# Nanobody design against a DUF551 domain-containing protein

A tyrosine on a strand is the only aromatic residue at this site on the target, a DUF551 domain-containing protein. Around it lie aliphatic side chains, a polar loop and a few charges. The binder is a 122-residue nanobody. All structures and binding outcomes here come from computation, not measurement.

Target sequence: MELNKYQVAFDALYDEDEMYKLAKGFSFDDDYTSEYDYEKAKEYCKSTMQGLIDKYAWIPVEERLPEKEGYYISGDYLVTLKYDILNMSVVQCARITPDERWMRMTPNGEIDVTNEVIAWMSLPEAYGGE

Starting nanobody: QVQLAESGGGLVQAGGSLRLSCAASGRTITISVAGWFRQAPGKERDFVAGIVWDGGDTYYADSVKGRFTITRDNYKNTLYLQMDSLKPEDTAVYYCKGLIYDYDEGTSYEVWGQGTLVTVSS

Folding the sequences together gives this model.
């Protein structure tokens, strides 16, 4: 179920029987599915698809930063780094600290690249893992 | 503060080659990205080539693609520019520029070298 939540939302948006099944899952009454239950199902689909967009779209740092994970530095994100020297941007990996500093690992240790990061997005999972 | 020092400039005949070096002084630093620029008399300083230090991705101005090669030596903190098939229009003062990360300060800053003159005679 959790692995295929995007497929569930997609199917429900394009198939009335799948939307009914989803809406029934929100119902308190086994024999009746209300208009309110359909509203909840549609909200689930919208939220699920928005989550997919947020996961795999570039998000400007001015718009928002990744949600904090307590007191720990994050896992890796893809970041767009703007380098004036190159007169262009490049894609690399970085992690964000709880105090909102973007850090990259180099052979000589971590460096703070916060001033160069203009956008981020979630790192996709490895092929074959879900 | 870290200093960048260029060397290897000089006078060369058209069609010839030169190799420029740019060495970063300092022991508690690393380079994030670096590049070469050039300034002909009466003109603005133009981008020539750049390199992302980690991974080594390279970028070139159209006017030098296929003739110039940027490289770096990570252990020596040194940037290189191999210039082949030189033309009179390549005559300029060549500067290196680096985005330096200073581990003692925990911050980055850009630094220019002082420049080295390349003259290509026809």
């Amino acid at each position: 179920m959790e692995l295929n939540k995007y497929q569930v939302a997609f199917d429900a948006l394009y198939d009335e029987d799948e939307m009914y099944k989803l809406a029934k899952g929100f119902s308190f009454d086994d024999d009746y599915t209300s208009e309110y239950d359909y509203e909840k199902a549609k909200e689930y689909c919208k939220s699920t698809m928005q989550g997919l967009i947020d996961k795999y779209a570039w998000i400007p740092v001015e718009e928002r930063l990744p949600e904090k994970e307590g007191y720990y530095i994050s896992g890796d994100y893809l970041v767009t780094l703007k380098y004036d020297i190159l007169n262009m941007s490049v894609v690399q990996c970085a992690r964000i600290t709880p105090d909102e500093r973007w850090m990259r690992m180099t052979p000589n240790g971590e460096i703070d690249v916060t001033n160069e990061v203009i956008a981020w997005m979630s790192l996709p999972e490895a092929y074959g893992g879900e | 503060q870290v200093q960048l020092a260029e060397s290897g400039g000089g006078l060369v005949q058209a069609g010839g080659s030169l190799r420029l070096s740019c060495a970063a002084s300092g022991r508690t630093i690393t380079i994030s990205v670096a590049g070469w620029f050039r300034q002909a008399p009466g003109k603005e300083r133009d981008f020539v080539a750049g390199i992302v230090w980690d991974g080594g991705d390279t970028y070139y101005a159209d006017s030098v693609k296929g003739r110039f090669t940027i490289t770096r030596d990570n252990y020596k903190n040194t940037l290189y520019l191999q210039m082949d098939s030189l033309k009179p229009e390549d005559t300029a003062v060549y500067y290196c520029k680096g985005l330096i990360y200073d581990y003692d300060e925990g911050t980055s800053y850009e630094v220019w070298g002082q420049g080295t003159l390349v003259t290509v005679s026809s």

Numbering runs sequentially along each chain, with no antibody scheme applied. Substitutions are always in the binder. Each trial modifies the best design so far, called the reference, and is compared with it.

## 1. G98N and Y101F

In the binder's CDR3, Gly98 grazes target Ile85, and Tyr101 lies against target Ile111 and Asp112. Taken together, G98N and Y101F appear binding-neutral in the prediction, and the reference stands. Both positions keep their contacts, suggesting that the hydroxyl at 101 is dispensable. Nearby, binder Tyr103 loses its hydrogen bond to target Thr106 and its packing with Asn108.

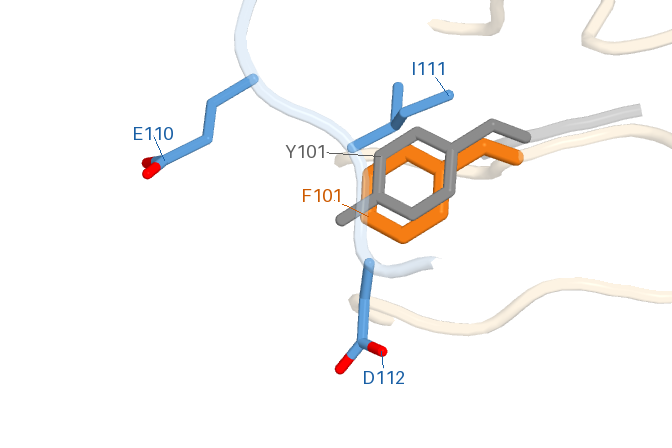
Y101F beside target Glu110, Ile111 and Asp112, with the old side chain gray, the new one orange and target residues blue. Here and below, any dashes link polar atoms that lie close in one sampled model; some don't hold up in repeat predictions, and the text doesn't count them.

## 2. D54Q

Asp54 in CDR2 forms a salt bridge with target Arg104. Under D54Q, the predicted affinity moves downward, and the substitution is dropped. The variant cannot be placed reliably on the target. Glutamine is longer and uncharged, so the lost charge pairing is the likely cause.

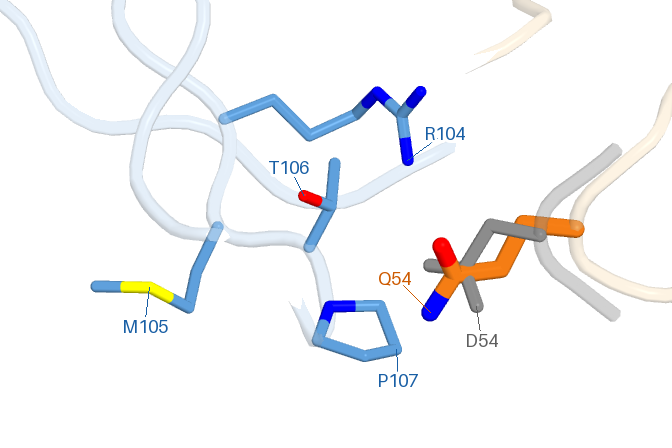
D54Q with target Arg104, Met105, Thr106 and Pro107.

## 3. Y59F and Y103R

Tyr59 in CDR2 touches target Leu86, Met88 and Val90. Tyr103 in CDR3 rests on target Asn108, Gly109 and Ile111, hydrogen bonding to Thr106 and the backbone of Asn108 and Gly109. Y59F and Y103R are expected to leave affinity intact, and neither is kept. Phe59 retains Met88 and Val90, while Arg103 holds only the backbone bond to Asn108. A new contact between binder Thr30 and target Ile111 may offset the losses.

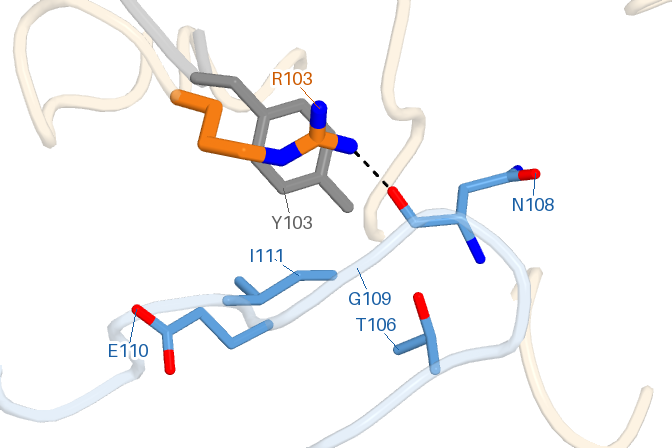
Y103R with target Thr106, Asn108, Gly109 and Ile111.

## 4. Y103F and E110K

Binder Tyr103 both covers and hydrogen bonds to the target's Asn108 loop, while binder Glu110, also in CDR3, sits near the like charge of target Asp84. Together, Y103F and E110K appear to favor binding in the model, and this design becomes the reference.

Phe103 gives up the hydrogen bonds but still covers Asn108, Gly109 and Ile111, and Lys110 leans on target Ile85. Binder Phe47 gains target Leu86, while binder Tyr59 leaves Val90. Relief of charge repulsion is a plausible reason, though neither substitution is tested alone.

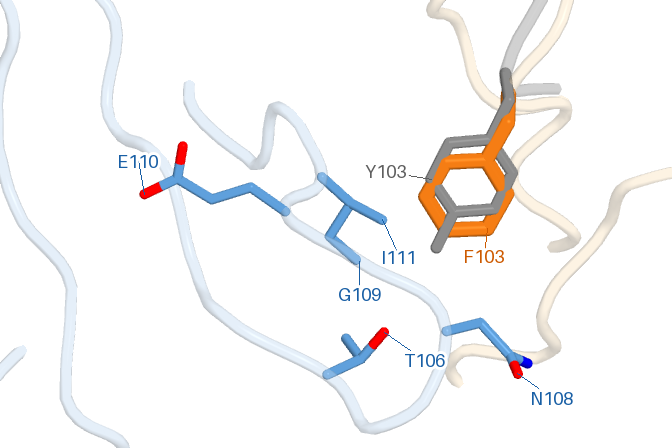
Y103F with target Thr106, Asn108, Gly109 and Ile111.

## 5. G98H

Binder Gly98 makes only glancing contact with target Ile85. Under G98H, the computed affinity falls, so glycine stays. Histidine gains no closer hold on Ile85, and neighboring Leu99 loses the contact it has in the reference with target Glu116. The ring may disturb CDR3 without adding anything useful.

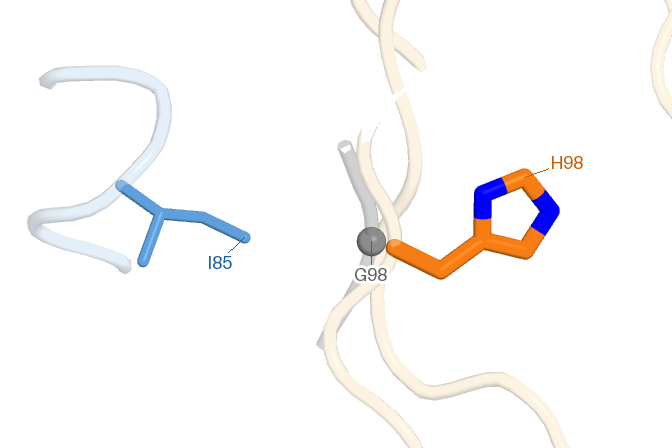
G98H beside target Ile85.

## 6. T30L and Y101A

Thr30 in CDR1 touches target Asn108, and binder Tyr101 covers target Ile111 and Asp112. T30L and Y101A are expected to lower affinity sharply and are discarded. No dependable complex emerges. Removing the ring probably uncovers Ile111, although placing leucine beside a polar asparagine could also contribute.

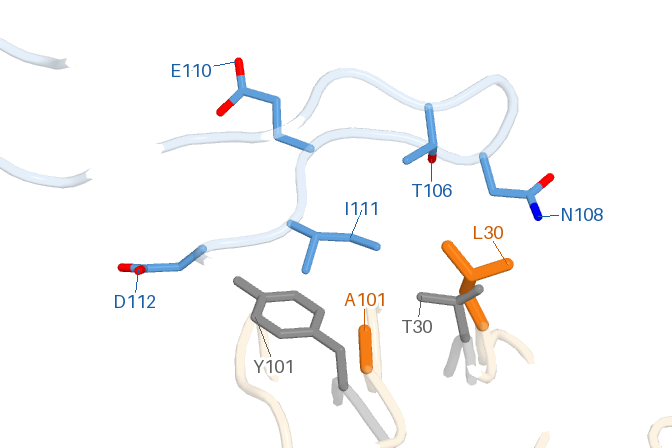
T30L and Y101A with target Thr106, Asn108, Ile111 and Asp112.

## 7. V33I and Y101H

Val33 in CDR1 nestles against target Tyr83, Ile85 and Leu86, while binder Tyr101 meets target Ile111 and Asp112. As a pair, V33I and Y101H appear neutral for predicted binding, leaving the reference unchanged.

Ile33 additionally reaches Met88, and His101 keeps Ile111 but not Asp112. Binder Thr30 shifts from target Asn108 to Ile111, while binder Thr28 and the Ile29 backbone engage Asn108. Binder Leu99 loses target Glu116. The gains and losses may simply cancel.

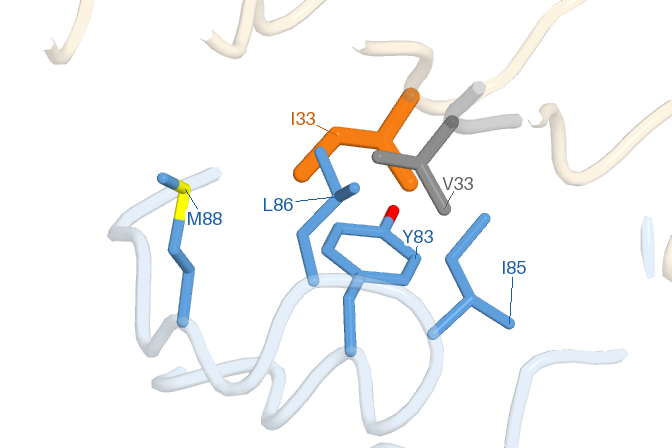
V33I with target Tyr83, Ile85, Leu86 and Met88.

## 8. V52T

Val52 in CDR2 sits against target Val90. Under V52T, the modelled affinity moves downward, and valine is retained. Thr52 has no persistent contact with the target, and a new salt bridge between binder Lys110 and target Asp84 does not compensate. Threonine is close to valine in shape, so its hydroxyl is probably a poor match for this nonpolar surface.

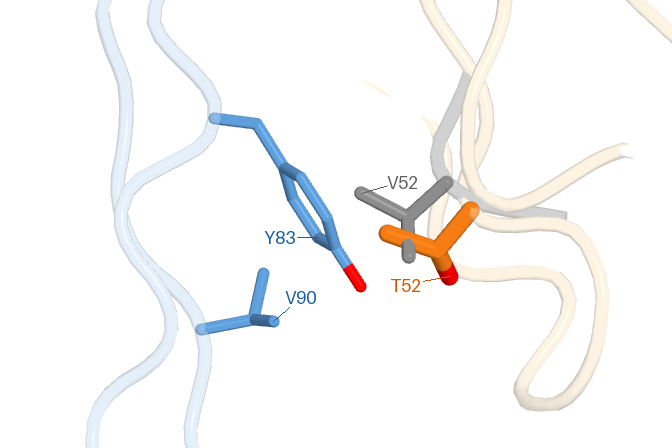
V52T with target Tyr83 and Val90.

## 9. I29P and G98D

Ile29 in CDR1 has no lasting target contact, and binder Gly98 just brushes target Ile85. I29P and G98D are expected to reduce affinity greatly, and neither is carried forward. The model finds no trustworthy binding arrangement. Proline might distort CDR1, or aspartate might be unwelcome near Ile85 and the target's acidic Asp84.

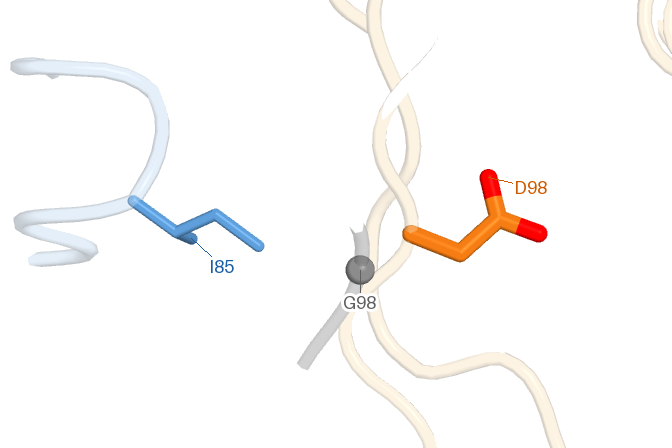
G98D beside target Ile85.

## 10. K97R and G98N

Lys97 in CDR3 rests against target Ile85, which binder Gly98 skims. Taken together, K97R and G98N appear binding-neutral in the calculation, so the reference holds. Both contacts persist, binder Tyr59 regains target Val90, and binder Leu99 loses target Glu116. Arginine presumably serves as another long, positive side chain, and asparagine again seems tolerated at 98.

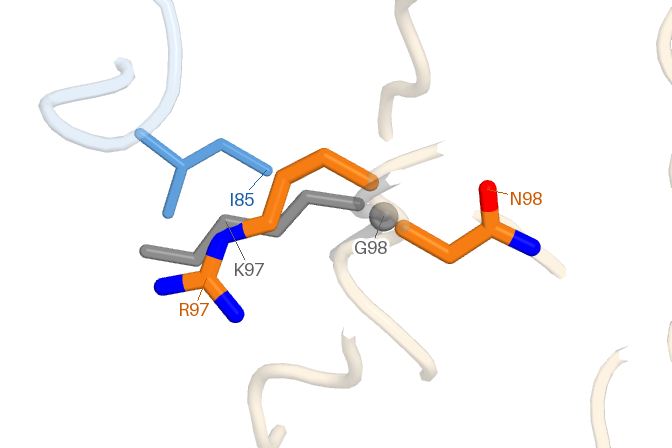
K97R and G98N beside target Ile85.

## 11. S32Y

Ser32 in CDR1 touches target Tyr83. Under S32Y, the predicted affinity drops steeply, and the substitution is set aside. The variant has no reliable placement on the target. A bulky, rigid ring probably cannot fit the space beside Tyr83.

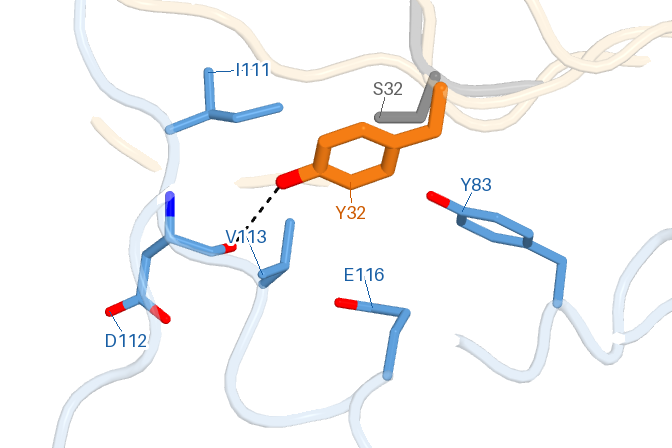
S32Y with target Tyr83, Ile111, Val113 and Glu116.

## 12. L99V and F103I

In CDR3, Leu99 contacts target Tyr83 and Glu116, and Phe103 lies across target Asn108, Gly109 and Ile111. L99V and F103I are expected to weaken binding severely and are not adopted. The bound arrangement becomes uncertain. Valine may fall short of leucine's partners, and isoleucine lacks a flat face to lay over the loop, but their effects cannot be separated.

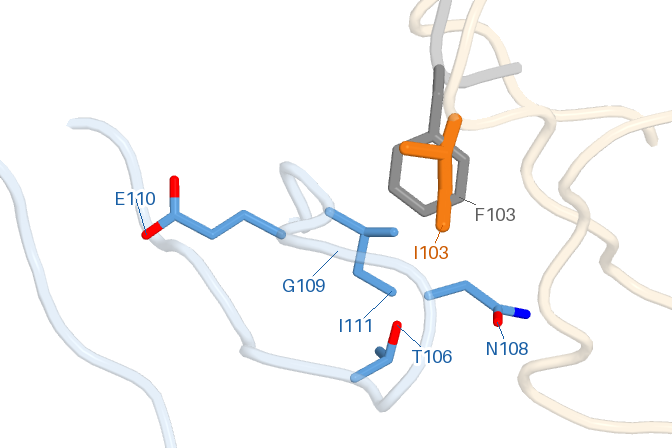
F103I with target Thr106, Asn108, Gly109 and Ile111.

## 13. K97M and Y101S

Binder Lys97 leans on target Ile85, and binder Tyr101 on target Ile111 and Asp112. In combination, K97M and Y101S appear strongly to disfavor binding in the model, and the reference stays. No convincing complex forms. As with alanine, the missing ring at 101 is a likely cause, though losing a positive charge on this acidic target may matter too.

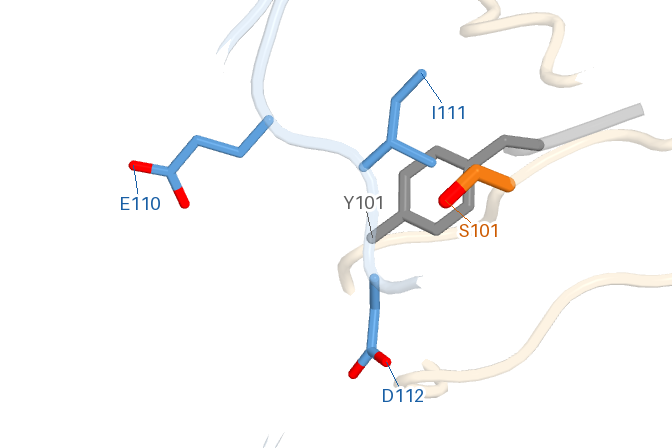
Y101S with target Glu110, Ile111 and Asp112.

## 14. A34R and Y101V

Ala34 in CDR1 lightly touches target Leu86, while binder Tyr101 spans target Ile111 and Asp112. Under A34R and Y101V, the computed affinity moves far downward, and both are dropped. The binder's position is left unresolved. Valine may be too small to replace the ring, and arginine may crowd the nonpolar surface around Leu86.

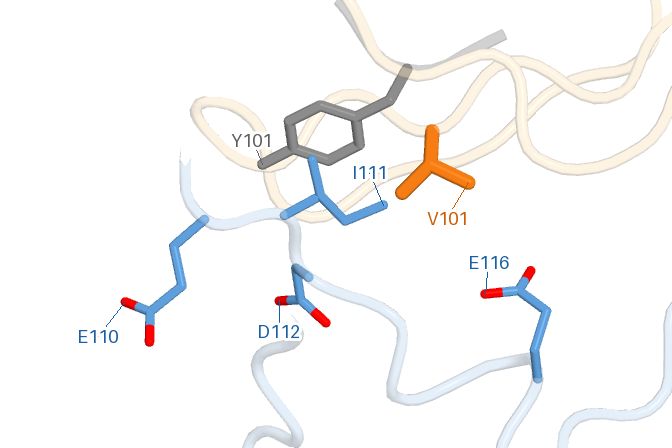
Y101V, overlaid on the reference's pose, with target Glu110, Ile111, Asp112 and Glu116.

## 15. Y59D

In the reference, binder Tyr59 contacts target Met88. Y59D is expected to raise affinity for the target, and the variant becomes the reference. Asp59 still touches Met88 and makes no new salt bridge or hydrogen bond with the target. The ring is evidently unnecessary here, but the contacts do not explain the gain.

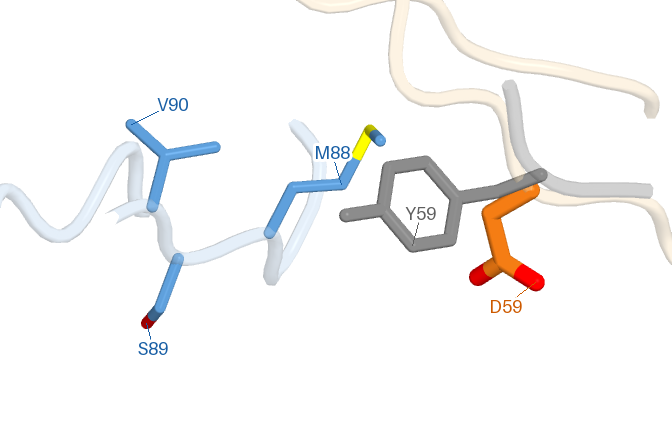
Y59D with target Met88, Ser89 and Val90.

## 16. V33F and I51L

Binder Val33 fits against target Tyr83, Ile85 and Leu86, and Ile51 in CDR2 grazes target Leu86 and Met88. Taken together, V33F and I51L appear highly unfavorable for predicted binding, and neither is kept. No credible docked structure results. Phenylalanine may overfill a space that accepts valine or isoleucine, although an effect of Leu51 cannot be excluded.

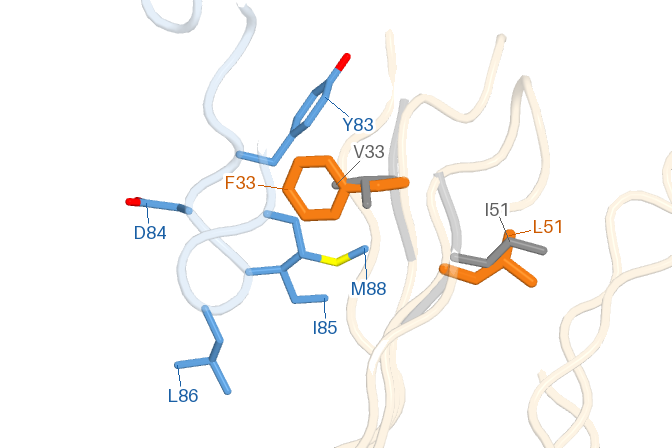
V33F and I51L with target Tyr83, Ile85, Leu86 and Met88.

## 17. S32Q and V52I

Binder Ser32 touches target Tyr83, and binder Val52 now meets target Tyr83, Met88 and Val90. Under S32Q and V52I, the predicted affinity moves upward, and the pair enters the reference.

Gln32 keeps Tyr83 and extends to target Ile111, while Ile52 has the same partners as valine. Flexible glutamine may fit where tyrosine seemingly cannot, and isoleucine may fill the nonpolar patch more fully. Either or both could account for the gain.

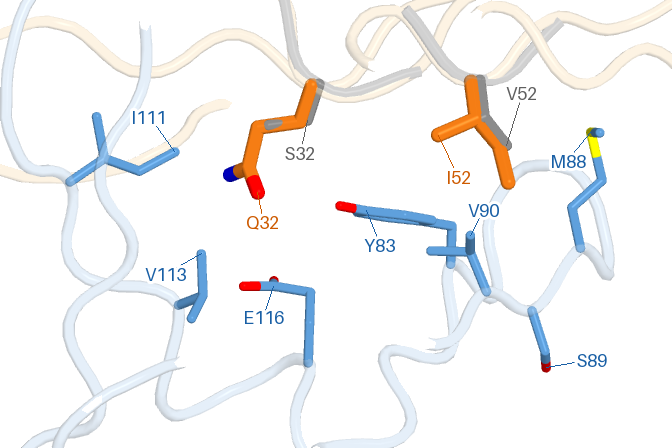
V52I and S32Q with target Tyr83, Met88, Val90 and Ile111.

## 18. D59N and Y101R

Binder Asp59 lies against target Met88, and binder Tyr101 against target Ile111 and Asp112. D59N and Y101R are expected to lower affinity, so the reference is retained.

Asn59 keeps Met88, while Arg101 touches Ile111 but forms no salt bridge with Asp112. Binder Thr28 and Thr30 engage target Asn108, and binder Leu99 loses target Glu116. The decline could reflect the lost ring at 101, the lost charge at 59, or both.

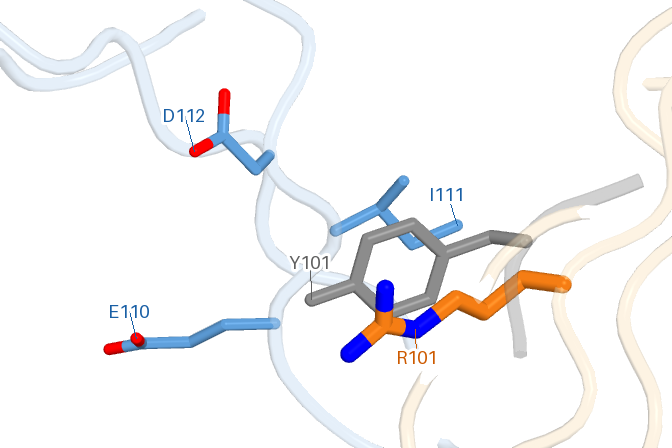
Y101R with target Glu110, Ile111 and Asp112.

## The best design

The best design comes from trial 17 and carries S32Q, V52I, Y59D, Y103F and E110K. It is predicted to bind far better than the starting nanobody, with moderate confidence in the modelled interface.

Final nanobody: QVQLAESGGGLVQAGGSLRLSCAASGRTITIQVAGWFRQAPGKERDFVAGIIWDGGDTDYADSVKGRFTITRDNYKNTLYLQMDSLKPEDTAVYYCKGLIYDFDEGTSYKVWGQGTLVTVSS

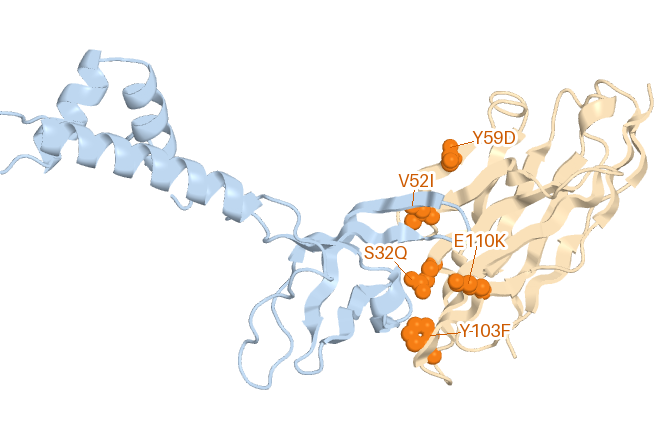
The whole final complex, with the target pale blue, the binder pale orange and side chains that differ from the start as orange spheres.

## What this target wants from a binder

The predictions favor close nonpolar packing over the target's Tyr83, Ile85, Leu86, Met88 and Val90. Medium aliphatic residues at binder positions 33, 52 and 99 supply much of it, with framework Phe37 and Phe47 against Leu86. Around target Ile111 they favor a ring at binder 101, Phe103 across the adjoining loop and, in combination with Ile52, glutamine at 32. The hydrogen bonds of the original Tyr103 seem dispensable.

Among charges, the models favor binder Asp54 opposite target Arg104 and long, positive side chains at binder 97 and 110, near target Ile85 and Asp84. Aspartate is preferred to tyrosine at binder 59, for reasons that remain unclear.

Single substitutions argue against tyrosine at binder 32, threonine at 52, glutamine at 54 and histidine at 98. With less certainty, because each comes paired with another change, the predictions also discourage phenylalanine at 33, aspartate at 98, isoleucine at 103 and loss of the ring at 101.